A phenylalanine sits on a loop of TsaE, a tRNA threonylcarbamoyladenosine biosynthesis protein from Bacteroidota. Just beyond it runs a short, largely hydrophobic strand, with charged side chains nearby. This site was the target for a 67-residue minibinder, edited one variant at a time and always compared with the best design so far, the incumbent. All the structures and binding changes here were computed, not measured.

The target: MVYEIKSIETLDKFAQSLIEEWGDKRIFALEGPMGAGKTTIINSICRHLQCMDNVSSPTFAIINVYRTKEQGNIYHFDLYRLKNADELLATGALEYFDSGSWCFIEWPEIADNLLPDDTVWIKIRVLEDDTRRLEVQLKAGNCQKTM

The starting binder: QDLSFEDQVRIMRANYNFFKIEFLRNGGNLDEEEFRQFVEYLEGKGFSEEVIELAREYYEELRRAAQ

Folding the sequences together gives this model.
């Protein structure tokens, strides 16, 4: 599935569509360059999940928790500062991926081999006119890459 | 406010383990401001005083190891 974000209106539409079309999934990995708007996109999704807290990318932690009215807790991961999968394992964060809770992961590349196959992978590109082009697919659809 | 004590401990521990990983990676150099901001985050989320004190105790152990 391919989406484009050009404005607040199209961001809101994307967030709504993601929940409607992929809301039977719980783990969402957002891959994109610095400044692509990953945290802004996660904030828009969280608002549609009736999040009660402010969404931000903290510099002091790798896991944030947000409350919702009726959707349970949302776990927001920023893996930028981790070097590899072994460091991720040492944090104990993997238990959240099996919890059935909503998980949104920024900089997910180091966790690729640790994430479940039903992870929704959102690949973000920034186009020359600052449009964000989002390619959304299951991680299992990506696992056809060979050595 | 709706997190169980056990869930609060789990979240605190995961973030503390990250500080410990950075401590080992950086030759024992701690970021006191980053930990202070993390404690403020826990307080703002309404984590119990018991969990916040546990986080401080873990960090004090790490600080002592840095000496």
């Amino acid at each position: 599935m391919v989406y484009e974000i050009k404005s607040i209106e199209t961001l809101d539409k994307f967030a709504q569509s993601l929940i409607e079309e992929w809301g039977d999934k719980r783990i969402f990995a957002l891959e994109g360059p610095m400044g692509a708007g990953k945290t802004t996109i996660i904030n828009s999704i969280c608002r549609h999940l009736q999040c009660m807290d402010n969404v931000s990318s903290p510099t002091f932690a790798i896991i944030n928790v947000y409350r919702t009215k009726e959707q349970g807790n949302i776990y927001h991961f920023d893996l930028y500062r981790l070097k590899n999968a072994d460091e991720l394992l040492a944090t104990g964060a993997l238990e959240y991926f099996d919890s059935g809770s909503w998980c949104f992961i920024e900089w997910p590349e180091i966790a690729d081999n640790l994430l479940p196959d039903d992870t929704v992978w959102i690949k973000i590109r920034v186009l020359e006119d600052d449009t964000r082009r989002l390619e959304v697919q299951l991680k299992a659809g990506n696992c056809q890459k060979t050595m | 406010q709706d997190l169980s004590f056990e869930d609060q401990v789990r979240i605190m521990r995961a973030n503390y383990n990250f500080f410990k990983i950075e401590f080992l990676r950086n030759g024992g150099n701690l970021d006191e401001e980053e930990f202070r901001q993390f404690v403020e985050y826990l307080e703002g989320k309404g984590f119990s005083e018991e969990v916040i004190e546990l986080a401080r105790e873990y960090y004090e152990e790490l600080r002592r190891a840095a000496q």

The first variant combined I11V and F19L in the binder's first helix. I11 lay against the target's V65 and Y75 and made a backbone hydrogen bond to Y96, while F19 only grazed the target's F60. The variant was predicted to associate more readily than the starting design and became the incumbent. V11 kept the same contacts, L19 had no steady partner, and some second-helix contacts dropped away, so the contacts do not explain the gain.

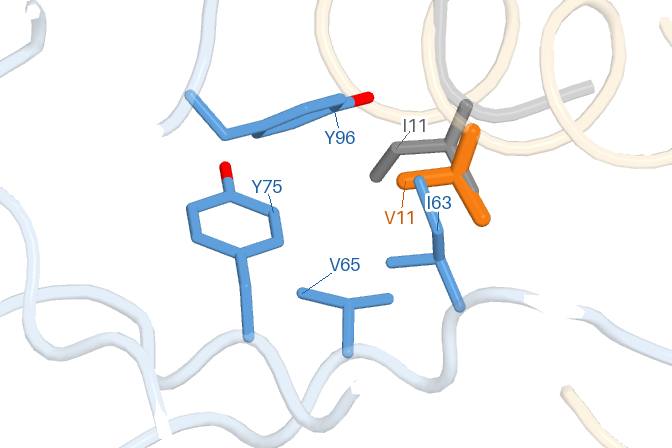
I11V beside target I63, V65, Y75 and Y96, with the old side chain in gray, the new one in orange and the target's residues in blue. Only one of the repeated predictions is pictured each time, with dashes for its possible hydrogen bonds; some don't hold up in repeat predictions, and the text doesn't count them.

Next came N15A and Q37N. N15 touched the target's A61 and hydrogen-bonded to the backbone of I62 and I63, while Q37, in the second helix, rested on the target's F60. Carrying these swaps, the binder was expected to attach far less firmly, and both were dropped. It could no longer be placed reliably on the target. Alanine lacks the amide that made those hydrogen bonds, a plausible cause, though Q37N may share the blame.

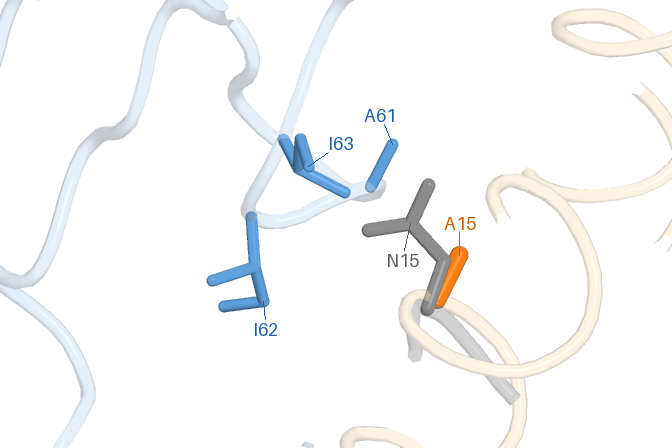
N15A with target A61, I62 and I63.

R10I and E34A each replaced a salt-bridging residue: R10 paired with the target's E95, and E34 with its R81. Together they made predicted binding weaker, so the incumbent stayed. I10 leaned on the target's Y96 and kept a backbone hydrogen bond to it, while A34 had no lasting contact. The new hydrophobic contact apparently could not repay the lost charge pairing.

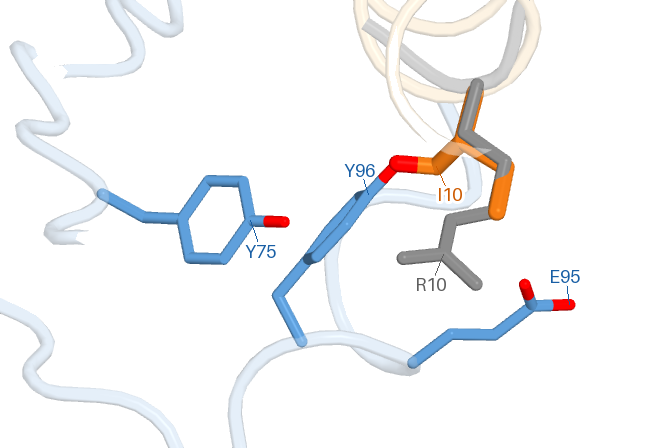
R10I near target Y75, E95 and Y96.

I21Y and R25Q changed neighboring turns of the first helix. I21 sat against the target's E87 and A90. R25 formed a salt bridge with that same glutamate, hydrogen-bonded to the target's R81 backbone and lay along K83 despite their like charges. The variant was modelled to associate far less readily and was discarded. Y21 kept the old partners, but Q25 managed only a hydrogen bond to E87, and the binder's N17 lost hold of the target's T91. A shorter, neutral side chain probably could not do all of arginine's jobs.

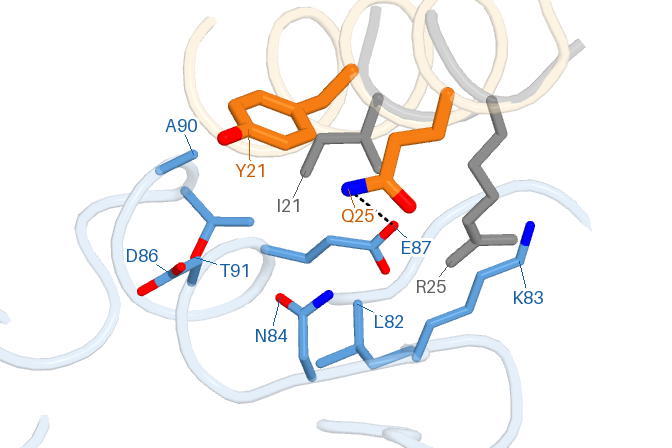
R25Q and I21Y among target L82, K83, E87, A90 and T91.

Another variant paired R25W, at that same arginine, with Q1E, where the glutamine just brushed the target's M52 and R67. This binder was predicted to attach far less firmly and was set aside. E1 gained a backbone hydrogen bond to R67, and W25 covered the target's K83 and E87, but without arginine's polar bonds. The binder's E34 also lost its salt bridge. Bulk seems a poor substitute for charge here.

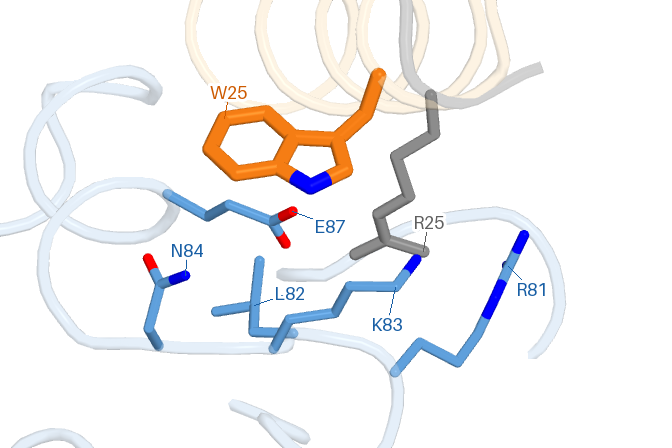
R25W beside target R81, L82, K83 and E87.

Q1E was then tried with A14Y, replacing an alanine that scarcely reached the target's I63 and T91. The pair left computed binding about the same, and the incumbent held. E1 stayed on the fringe. Y14 spread across the target's I63, G92, A93, E95 and Y96 and hydrogen-bonded to E95, but the binder's V11 lost its backbone bond to Y96. The gains and losses may have cancelled.

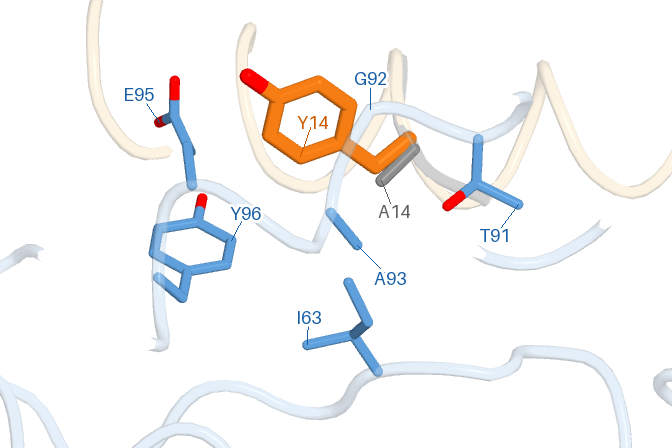
A14Y with target I63, T91, G92, A93, E95 and Y96.

L3I came alone, in the binder's opening loop, where leucine touched the target's V65. The variant was predicted to associate more readily and took over as incumbent. I3 reached both V65 and R67 on the target, and the binder's Y41 settled against the target's N64. The two side chains are isomers, so the benefit probably came from shape, with isoleucine's branch sitting closer to the backbone.

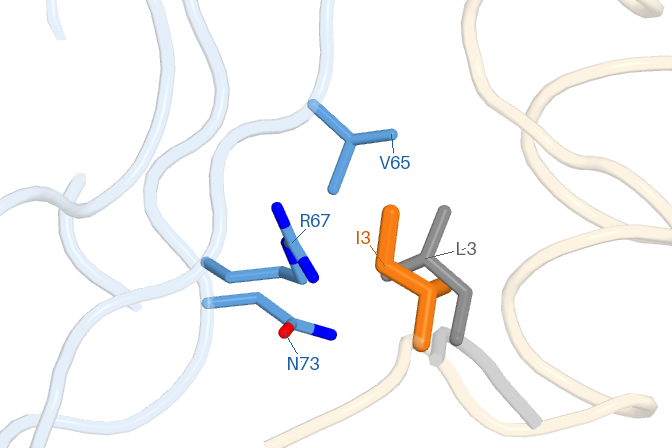
L3I near target V65, R67 and N73.

K45G and F47L altered two more residues resting on the target's V65. In this incumbent, K45 also hydrogen-bonded to that valine's backbone and formed a salt bridge with the target's D53. With both swaps, the binder was expected to attach far less firmly, and neither was kept. G45 and L47 made no steady contact with the target. Losing so much of the grip around V65 likely outweighed the contacts gained elsewhere.

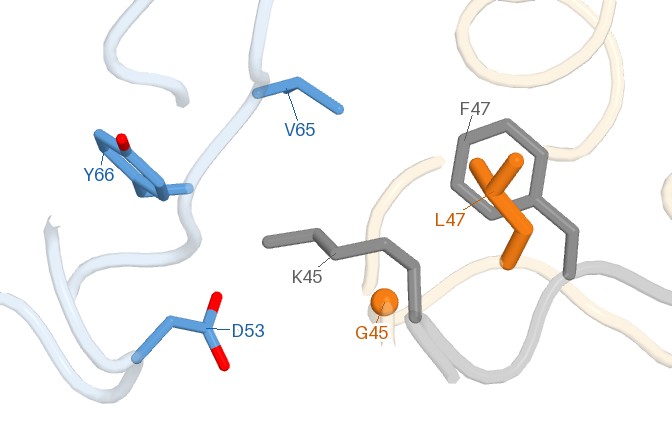
K45G and F47L beside target D53, V65 and Y66.

F18K and I21K put lysines in the first helix, where F18 had nestled among the target's I62, R81 and L82, and I21 had met its E87 and A90. The swaps made predicted binding far weaker and were rejected. No trustworthy bound arrangement emerged, so there were no new contacts to inspect. Burying two charges in place of hydrophobic groups was probably too costly.

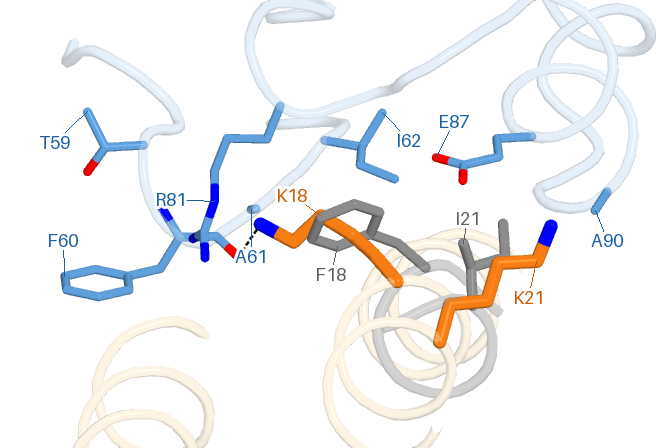
F18K and I21K among target F60, I62, R81, E87 and A90.

E34A then returned by itself, removing the glutamate that paired with the target's R81. The variant was modelled to associate about as readily as the incumbent, which stayed. A34 again had no steady partner, so this salt bridge looked dispensable. That points to R10I as the likelier culprit in the earlier pair, although the incumbent had since changed.

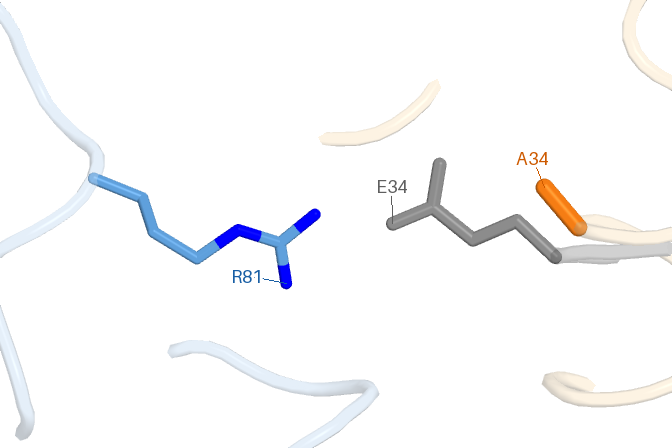
E34A with target R81.

F18L replaced the ring lying among the target's I62, R81 and L82 with a smaller hydrophobic group. Carrying it, the binder was predicted to attach less firmly, so phenylalanine remained. L18 reached only R81, and the binder's Y41, K45 and F47 lost contacts along the target's strand. Greasiness alone was apparently not enough to span this patch.

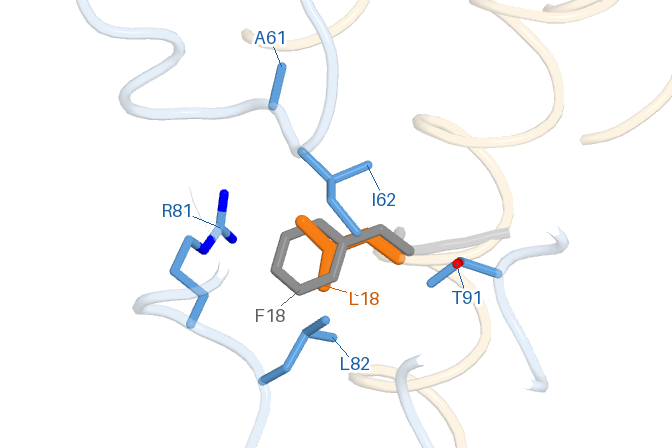
F18L beside target A61, I62, R81, L82 and T91.

R25N and F47I edited opposite ends of the interface: the arginine engaging the target's R81, K83 and E87, and the ring on its V65. They made computed binding far weaker and were dropped. N25 offered only a hydrogen bond to E87, I47 lost touch with the target, and the binder's N17, E34 and Y41 shed contacts too. Both ends probably loosened, though their shares cannot be separated.

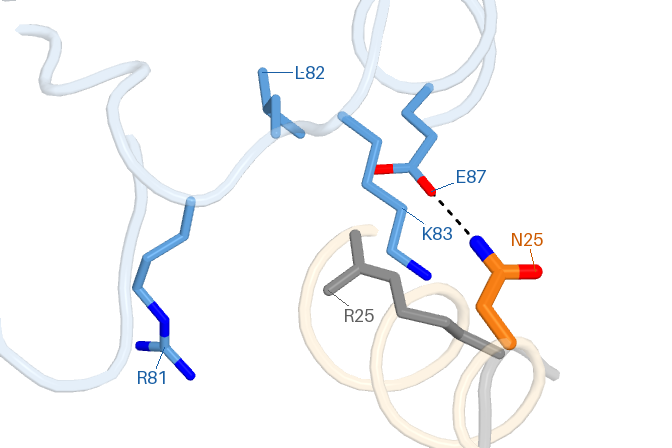
R25N near target R81, L82, K83 and E87.

A14V came with Y41F. A14 was just within reach of the target's I62, I63 and T91, while Y41 touched and hydrogen-bonded to its N64. The variant was predicted to associate more readily and became the incumbent. V14 fitted against the target's I62, I63 and A93, F41 met its A61 and N64, and the binder's K45 took over hydrogen bonding to N64. Valine may have filled a small gap while lysine covered for the missing hydroxyl, but neither swap was tested alone.

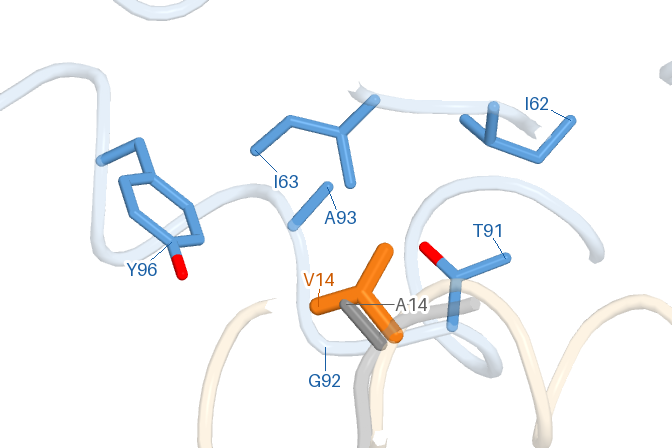
A14V with target I62, I63, T91, G92, A93 and Y96.

F18K and F41L removed two aromatic rings, one contacting the target's I62, R81 and L82, the other its A61 and N64. This binder was expected to attach far less firmly, and the incumbent stood. K18 hydrogen-bonded to the target's F60 backbone but lost L82 and brought a positive charge close to R81. L41 hardly reached the target's A61. Repulsion and poorer packing probably both contributed.

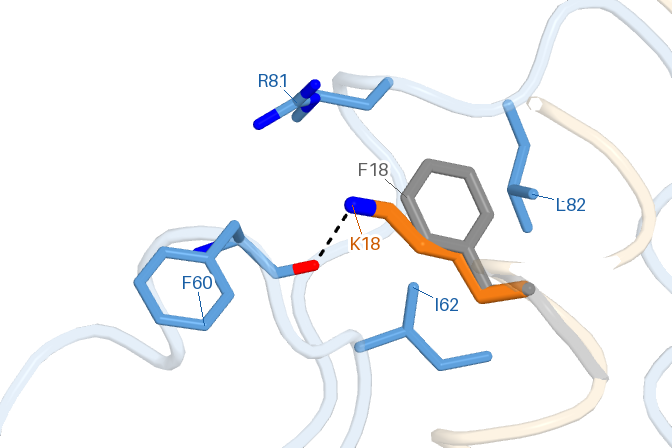
F18K beside target F60, I62, R81 and L82.

V14I enlarged the valine lying against the target's I62, I63 and A93, while F47L replaced the ring on its V65. The pair made predicted binding far weaker and was discarded. I14 added the target's T91, G92 and Y96 to its partners, but L47 came away, and the binder's V11, E34 and K45 lost polar bonds. Crowding at position 14, the missing ring or both could be responsible.

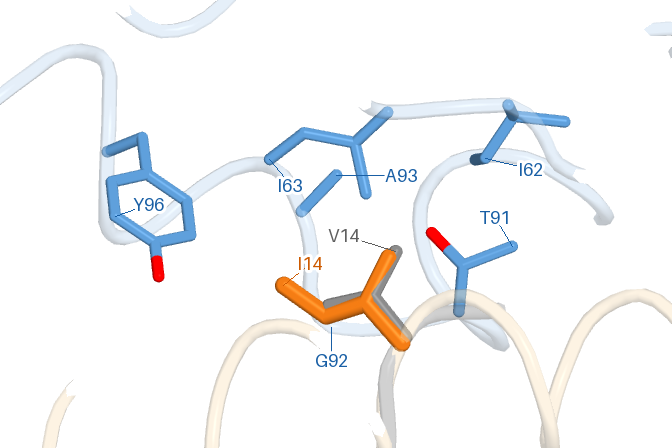
V14I among target I62, I63, T91, G92, A93 and Y96.

V14Y and F41H replaced that same valine and the ring touching the target's A61 and N64. The variant was modelled to associate less readily and was not kept. Y14 lay over the target's G92, A93, E95 and Y96, hydrogen-bonding to E95 but leaving I62 and I63. H41 hydrogen-bonded to the target's N64, while the binder's K45 let go of it and V11 lost its backbone bond. The new polar bonds seemingly did not make up for what was displaced.

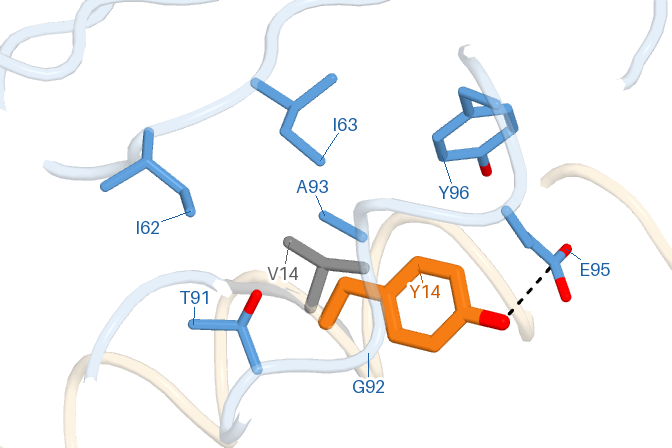
V14Y near target I62, I63, G92, A93, E95 and Y96.

The best design overall carried L3I, I11V, A14V, F19L and Y41F. It was predicted to bind far better than the start, with a confidently modelled interface.

Its sequence: QDISFEDQVRVMRVNYNFLKIEFLRNGGNLDEEEFRQFVEFLEGKGFSEEVIELAREYYEELRRAAQ

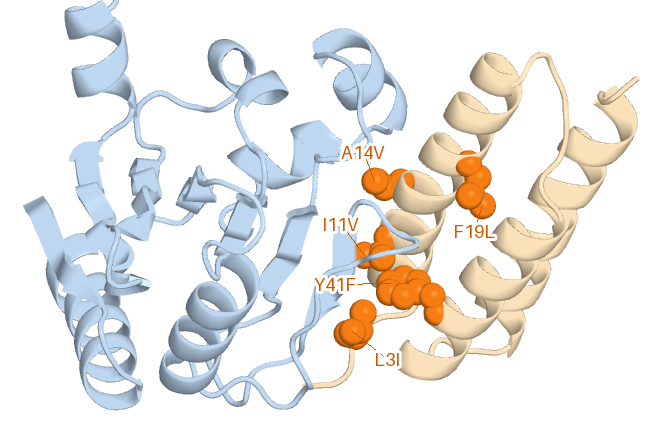
The whole final complex, with the target in pale blue, the binder in pale orange and the side chains that differ from the start as orange spheres.

For this target, the predictions favor a first helix with a hydrophobic middle and well-placed polar anchors. The clearest case is binder position 18, where phenylalanine spans the target's I62, R81 and L82 and leucine fell short. Paired swaps, which are less decisive, support asparagine at 15 for the target's I62 and I63 backbone, isoleucine at 21, and arginines at 10 and 25 facing the target's E95 and E87. Valine suits binder positions 11 and 14. Larger side chains at 14 touched more of the target, but no variant carrying one improved, and each lost V11's backbone bond.

Along the target's strand, the predictions favor surrounding V65 with the binder's I3, V11, K45 and F47, with the binder's F41 beside the target's A61 and N64. The salt bridge from binder E34 appears optional. The changes to avoid in the binder are lysine at 18 or 21, giving up N15 or R25, and trading the ring at 47 for an aliphatic side chain, all of which appeared only in variants with far weaker predicted binding.